The target is the DnaK suppressor protein (partial length)-like from Desulfuromonas, and the binder is a 94-residue minibinder.

Target sequence: MNKSQRQRIKRRIEAQLTCFERQARQGQLSRGDLLRSFRLRSALARVDSESFGRCLRCEQPLNFDLLQNHPERMICGECLNRS

Starting binder sequence, the first parent sequence: NKEREKHAEKIRKLYEKFTKEFKKLKDKMDPNLFKVSEDFFKLLKDMGYSDVEVVVEFLKDLLDLLSKEYIKKLEKLENKIEKELEKIKEIDAQ

Co-folded model of the target and the binder:
Amino acid sequence: MNKSQRQRIKRRIEAQLTCFERQARQGQLSRGDLLRSFRLRSALARVDSESFGRCLRCEQPLNFDLLQNHPERMICGECLNRS
Amino acid sequence: NKEREKHAEKIRKLYEKFTKEFKKLKDKMDPNLFKVSEDFFKLLKDMGYSDVEVVVEFLKDLLDLLSKEYIKKLEKLENKIEKELEKIKEIDAQ
């Protein structure tokens, strides 16, 4: 993943986390939102690493279009189907 | 139901053990990732472990994020928590 692609993903993570912070102040976070928030925060912590954008189980690259829409994604569809 | 509460209490104790073992990995992982994980441990504790399925999914995410060379004890604890959750699910399905 090149630097431009990485910056676009980073901006999307930051935007979604800002949305969660607003929802939290309004008391509107669901339980599913809590886990997704953790996944987004962990993705942000890793976004500048060379391993970011790879499946945590098989190390295959994640699809860039998938990451743009779901930057919290950590596991590829194939590994999810195996479990 | 006393049996359900027994399994829930076991999960609480196992989660505290998991947290204690996880903290030993502070110097073995990315500091920012460690902080994010610690904050979420505290959040779930402050909520009183009310959603065990979220707890289990969080612990599974942590195991995926950690280097496999450091996780054997943590995997064992997560497996025990998952078994207790299965017992709760069996009770709830009755």
């Amino acid at each position: 993943m090149n630097k431009s692609q990485r910056q676009r993903i980073k901006r999307r993570i930051e935007a979604q986390l800002t949305c969660f912070e607003r929802q939290a102040r309004q008391g509107q976070l669901s339980r599913g939102d809590l886990l997704r928030s953790f996944r987004l925060r962990s993705a942000l912590a890793r976004v500048d690493s060379e391993s970011f954008g790879r499946c945590l189980r098989c190390e295959q690259p994640l699809n860039f279009d998938l990451l743009q829409n779901h930057p919290e994604r950590m596991i590829c569809g194939e590994c999810l189907n195996r479990s | 139901n006393k049996e359900r509460e027994k399994h829930a209490e076991k999960i609480r104790k196992l989660y505290e053990k998991f947290t204690k073992e996880f903290k030993k990995l502070k110097d073995k992982m990315d500091p920012n990732l460690f902080k994010v994980s610690e904050d979420f441990f505290k959040l779930l504790k402050d909520m009183g472990y009310s959603d065990v399925e979220v707890v289990v999914e969080f612990l599974k995410d942590l195991l995926d994020l950690l280097s496999k060379e450091y996780i054997k004890k943590l995997e064992k604890l997560e497996n025990k928590i998952e078994k207790e959750l299965e017992k709760i699910k069996e009770i709830d399905a009755q």

Every structure and every change in binding described here was computed by a structure prediction model, and none was measured in the lab.

The first step combined V36Y and L43I, both in the binder's helix 2. Together they are predicted to be strongly damaging, and the parent sequence stayed as it was. V36 had lain against target F38 and R41, while L43 only grazed target L34. With both edits in place, the model no longer settled on a placement for the binder. A likely reason is size: tyrosine is much bulkier than valine and adds a polar hydroxyl, which may not suit a spot that held a small side chain.

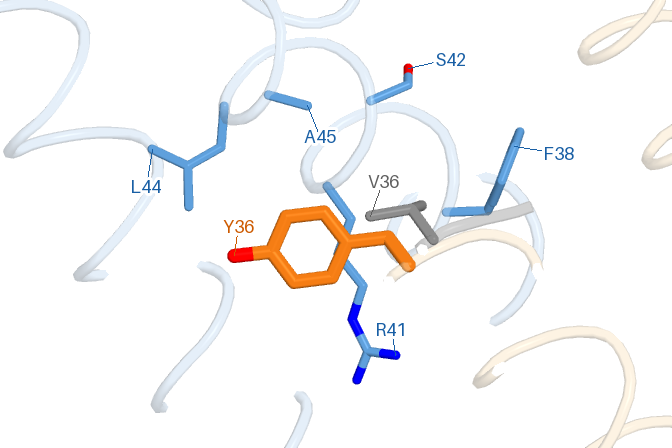
V36->Y with the old side chain in gray, the new one in orange and the target's residues, including F38 and R41, in blue. The close-ups each come from a single predicted structure, whose polar contacts are dashed; the text goes by what most predictions agree on, which may be fewer bonds.

The next step paired F40->W in helix 2 with D61->N in helix 3. Predicted affinity decreased sharply, and the parent sequence was kept. F40 had covered target L34 and F38. D61 had touched target F38 and M74 and formed a salt bridge with target R39. The variant gave no dependable pose. Asparagine is uncharged and cannot form that salt bridge, which may account for part of the loss, but the larger tryptophan could also be at fault and the two were not separated.

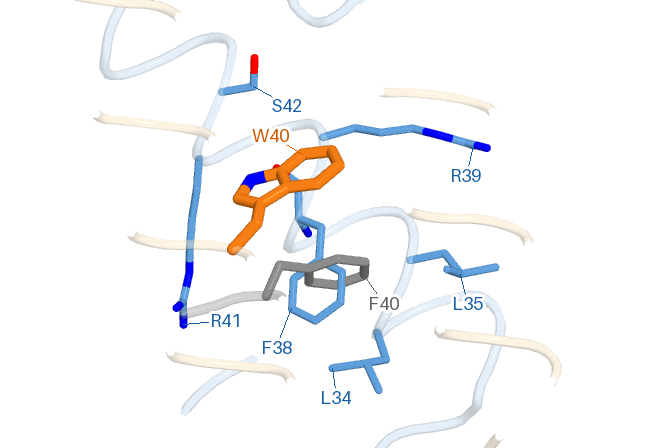
F40->W beside target L34 and F38.

Two leucine-sized edits followed: F40->I in helix 2 and L65->I in helix 3. This pair ranks far worse, so neither edit was carried forward. F40 had rested on target L34 and F38, and L65 on target F38, R46, L56 and M74. Neither set of contacts survived in a pose the model trusted. Both replacements are still greasy, so hydrophobicity alone does not seem to be enough here; side-chain shape probably matters too.

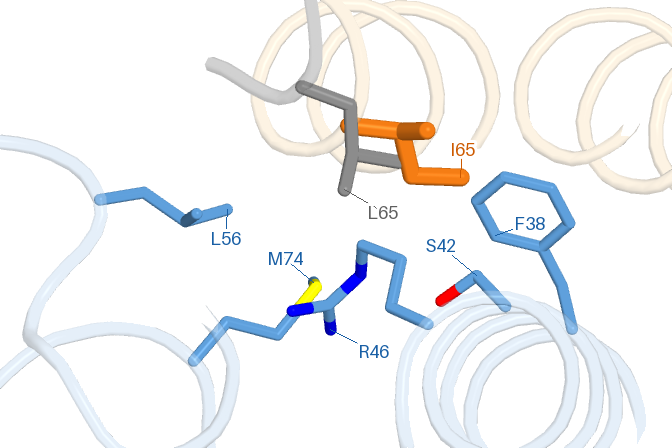
L65->I, laid onto the earlier design's pose, near target F38, R46, L56 and M74.

M47->F, in the loop after helix 2, was then tried with E69->K in helix 4. The pair is predicted to strengthen binding, and both edits entered the parent sequence. The contacts do not readily explain this. M47 had touched target L34, but F47 held no steady contact with the target, and residue 69 had none before or after. Elsewhere, binder E57 gained a salt bridge with target R39. That may have helped, though neither edit can be given the credit.

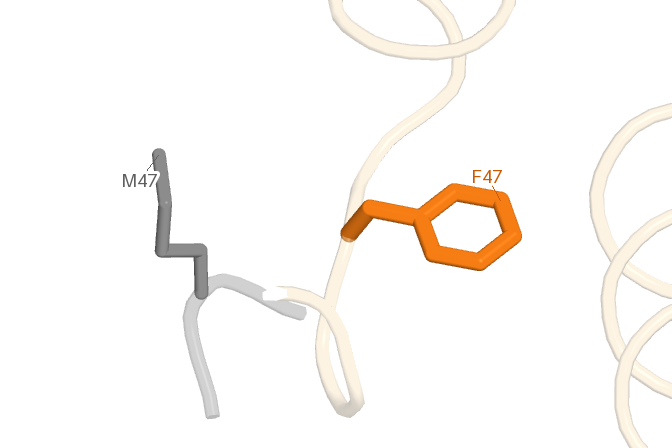
M47->F, with the old binder laid onto the new pose and no target residue close enough to be drawn.

The following step made S37->V in helix 2 and A93->S near the end of helix 4. Binding is predicted to be essentially unchanged, so the edits were tolerated but not kept. S37 had only brushed target F38, whereas V37 lay firmly against it. Residue 93 did not touch the target in either form. Swapping a small polar side chain for a greasy one beside a phenylalanine is sensible chemistry, but here the added contact brought no visible gain.

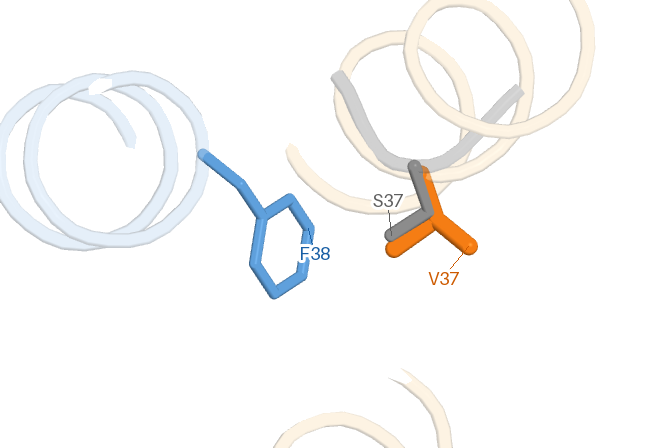
S37->V beside target F38.

D61->E and L65->V, both in helix 3, came next. The combination is computed to be highly unfavorable, and the parent sequence did not change. D61 had its salt bridge with target R39 and also touched target F38 and M74; L65 sat among target F38, R46, L56 and M74. The predicted interface fell apart. Glutamate keeps the negative charge but is longer, and valine is smaller than leucine, so a poorer fit at either position could be responsible.

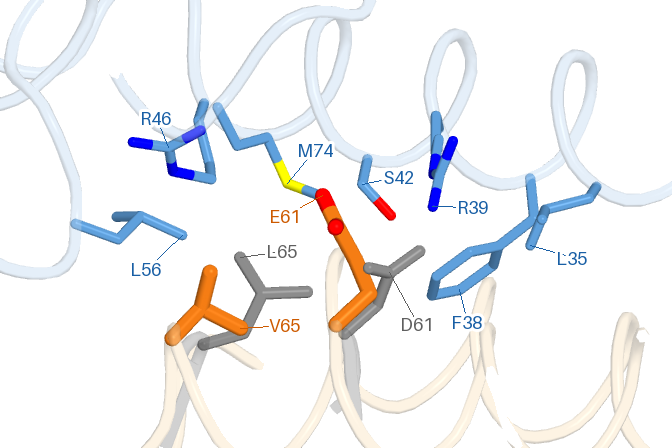
D61->E and L65->V, laid onto the earlier design's pose, near target F38, R39, R46, L56 and M74.

In helix 3, F58->E was joined by L62->Y. Predicted affinity decreased greatly, and both edits were dropped. F58 had lain against target F38, an aromatic side chain facing another, and L62 had just reached the same residue. No reliable pose remained. The plainest inference is that a charged glutamate is a poor partner for a phenylalanine, although the tyrosine may have contributed.

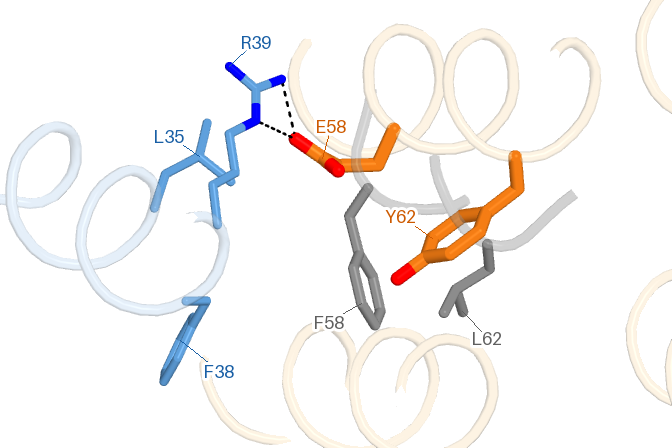
F58->E and L62->Y near target L35, F38 and R39.

S37->V then returned, this time with D64->L in helix 3. The pair ranks better than the parent sequence, and both edits were carried forward. D64 had touched target L56, R57 and I75 and formed a salt bridge with target R57. L64 gave up that charge pairing but stayed against target L56 and I75. V37 again covered target F38. Leucine is the more natural neighbor for leucine and isoleucine, which may outweigh the lost salt bridge. Since S37->V had made no difference alongside A93->S, D64->L probably supplied much of the gain, though it was not tested alone.

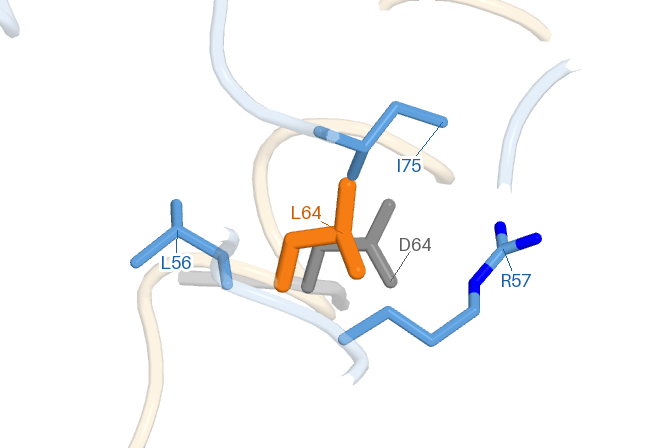
D64->L beside target L56, R57 and I75.

Two helix 3 edits, V54->A and L64->I, were tried on this new parent sequence. They are predicted to weaken binding and were not kept. V54 had rested on target R31, but the smaller A54 only skimmed target L35. I64 held on to target L56 and I75, and added target M74 and a backbone hydrogen bond to target R57. Meanwhile, binder L65 lost target F38 and L56, and binder K68 came close to target R57, which has the same charge. The shrunken contact at 54 and this repulsion are both plausible causes.

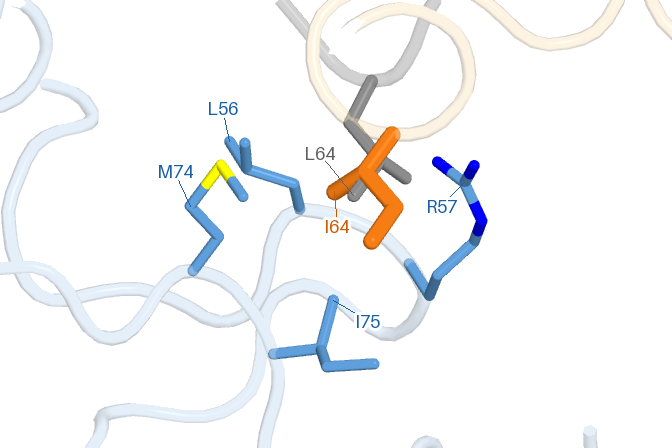
L64->I beside target L56, R57, M74 and I75.

D51->L, near the start of helix 3, was combined with L59->M in the same helix. This step is predicted to be advantageous, and the parent sequence took up both edits. D51 had formed a salt bridge with target R31. L51 lost it but still lay against that arginine, whose side chain has a long hydrocarbon stretch that a leucine can cover. The backbone of binder S50 also gained a hydrogen bond to target R31. Residue 59 had no steady contact in either form, so its share is unclear.

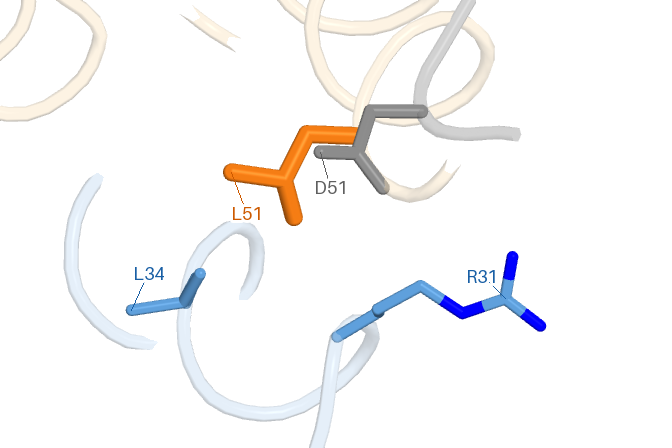
D51->L beside target R31 and L34.

S50->G and L65->P, again in helix 3, followed. They are predicted to be severely damaging, and the parent sequence stood. S50 had offered its backbone hydrogen bond to target R31, and L65 had covered target R46, L56 and M74. The model could not place the variant with confidence. Proline tends to break helices, and glycine loosens them, so a disturbed helix 3 is a reasonable explanation.

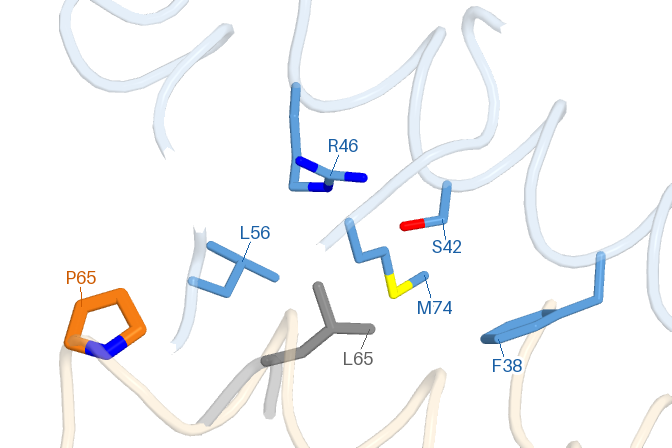
L65->P, laid onto the earlier design's pose, near target R46, L56 and M74.

The next pair was L33->M in helix 2 and V54->A in helix 3. Binding is predicted to be much weaker, and neither edit was retained. M33 kept all of L33's neighbors, target S42, A45 and R46. A54, however, had only a marginal touch on target R31, where V54 had made a proper contact. Binder L64 and L65 also both lost target M74. The smaller side chain at 54 may be to blame, but the contacts listed seem too modest to explain so large a drop.

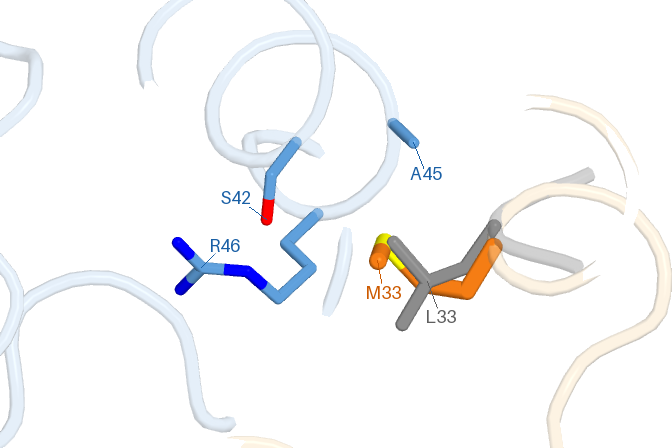
L33->M beside target S42, A45 and R46.

F58->I and L65->S in helix 3 were tested together. The variant ranks far worse, leaving the parent sequence in place. I58 still touched target F38. S65 kept only target M74, losing R46 and L56, and binder L33 let go of target A45 and R46. A small polar serine cannot cover greasy surface as leucine does, which probably hurt, while the loss of the aromatic ring at 58 may have added to it.

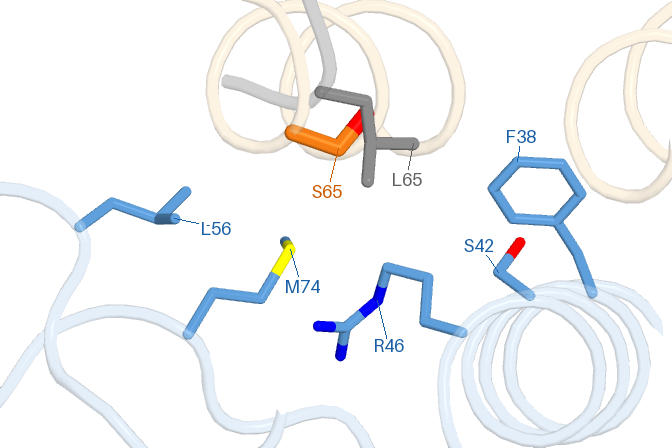
L65->S near target R46, L56 and M74.

M59->S and L65->F, also in helix 3, came next. Predicted affinity decreased, and the edits were set aside. Residue 59 did not steadily touch the target in either form. F65 reached target F38, S42, L56 and M74 but gave up R46. Elsewhere, the backbone hydrogen bond from binder S50 to target R31 disappeared, and binder D61 no longer lay against target R39. Perhaps the bulkier ring fitted only by shifting its surroundings.

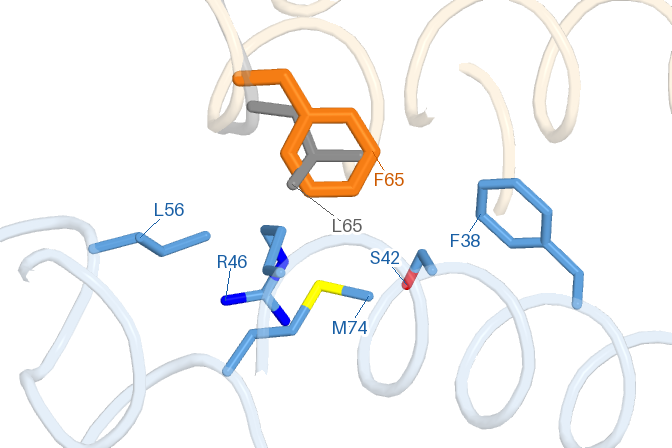
L65->F near target F38, S42, L56 and M74.

Another helix 3 step brought E53->D and L63->V. It is computed to be unfavorable, and the parent sequence was unchanged. Neither original residue had a steady contact with the target. D53 gained a salt bridge with target R31, V63 gained nothing, and binder L64 lost target M74. The new charge pairing evidently did not make up for whatever was lost, and the contacts do not show clearly what that was.

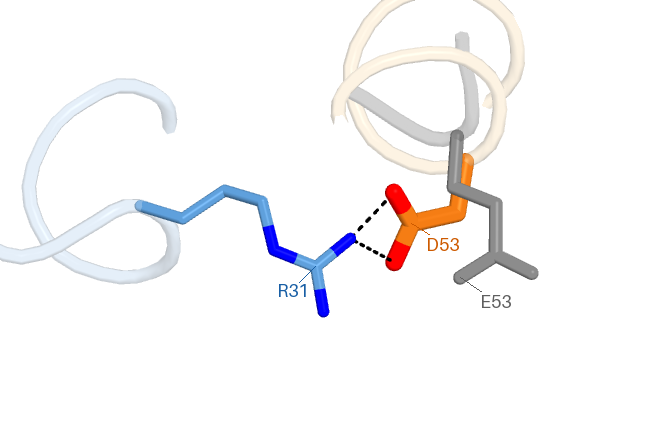
E53->D beside target R31.

L33->M was then tried again, now with L51->E in helix 3. The pair is predicted to weaken binding, and it was rejected. M33 kept target S42 and A45 but lost R46. E51 hardly met target R31, despite its opposite charge, where L51 had lain against it. Binder V36 and V37 both lost target F38, and binder F40 lost target L34. Glutamate seems a poorer cover than leucine here, although the methionine may share the blame.

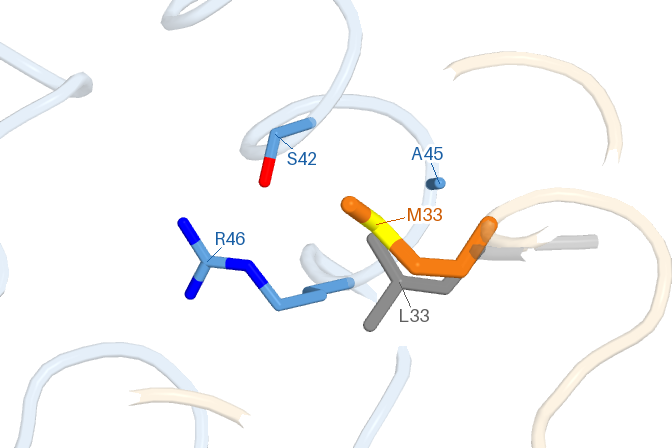
L33->M beside target S42, A45 and R46.

V37->A and F40->Q, both in helix 2, made up the next step. They are predicted to be very damaging, and the parent sequence was retained. V37 had covered target F38, and F40 had covered target L34 and F38. No trustworthy pose was left. Alanine offers less surface and glutamine is polar, so both edits probably thinned the greasy contact around target F38.

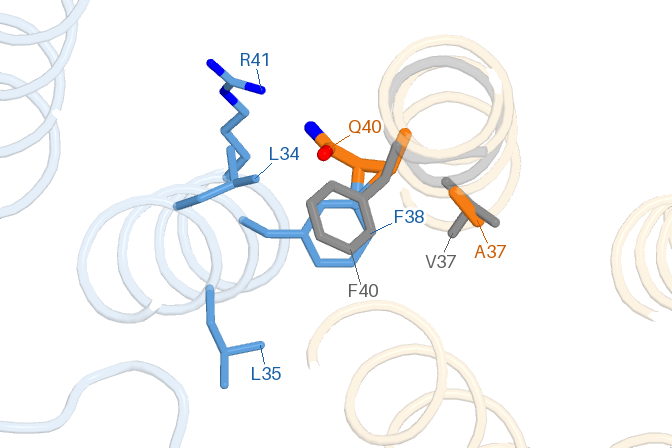
V37->A and F40->Q near target L34 and F38.

The best design overall is therefore the parent sequence set by D51->L and L59->M, which also carries M47->F, E69->K, S37->V and D64->L. It is predicted to bind far better than the starting design.

Final binder sequence: NKEREKHAEKIRKLYEKFTKEFKKLKDKMDPNLFKVVEDFFKLLKDFGYSLVEVVVEFMKDLLLLLSKKYIKKLEKLENKIEKELEKIKEIDAQ

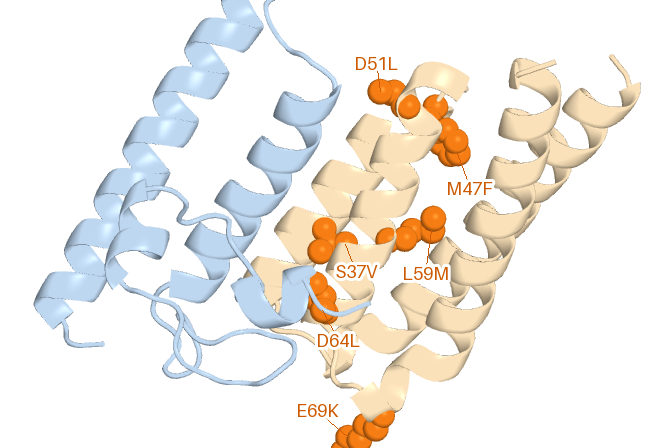
The whole final complex, with the target in pale blue, the binder in pale orange and the side chains that differ from the start as orange spheres.

Overall, the predictions favor a greasy binder face built around target F38. Binder V36, V37, F40 and F58 cover that residue, and the best-supported choices at 40 and 58 are the original phenylalanines: every replacement tried there ranked far worse, though always with a second edit. L65, set against target R46, L56 and M74, also looks best as leucine, since isoleucine, valine, proline, serine and phenylalanine all came out worse in pairs. Leucine is favored at 64, beside target L56, M74 and I75, and at 51, against target R31, even though each replaced an aspartate that had a salt bridge. Charge still has a place: D61 pairs with target R39, and neither asparagine nor glutamate did well there. At 54, valine is favored over alanine. L33 is best left alone, though methionine was never tested by itself. What to avoid is polar or charged side chains facing target F38, helix breakers in helix 3, and the assumption that a new salt bridge will by itself improve predicted binding.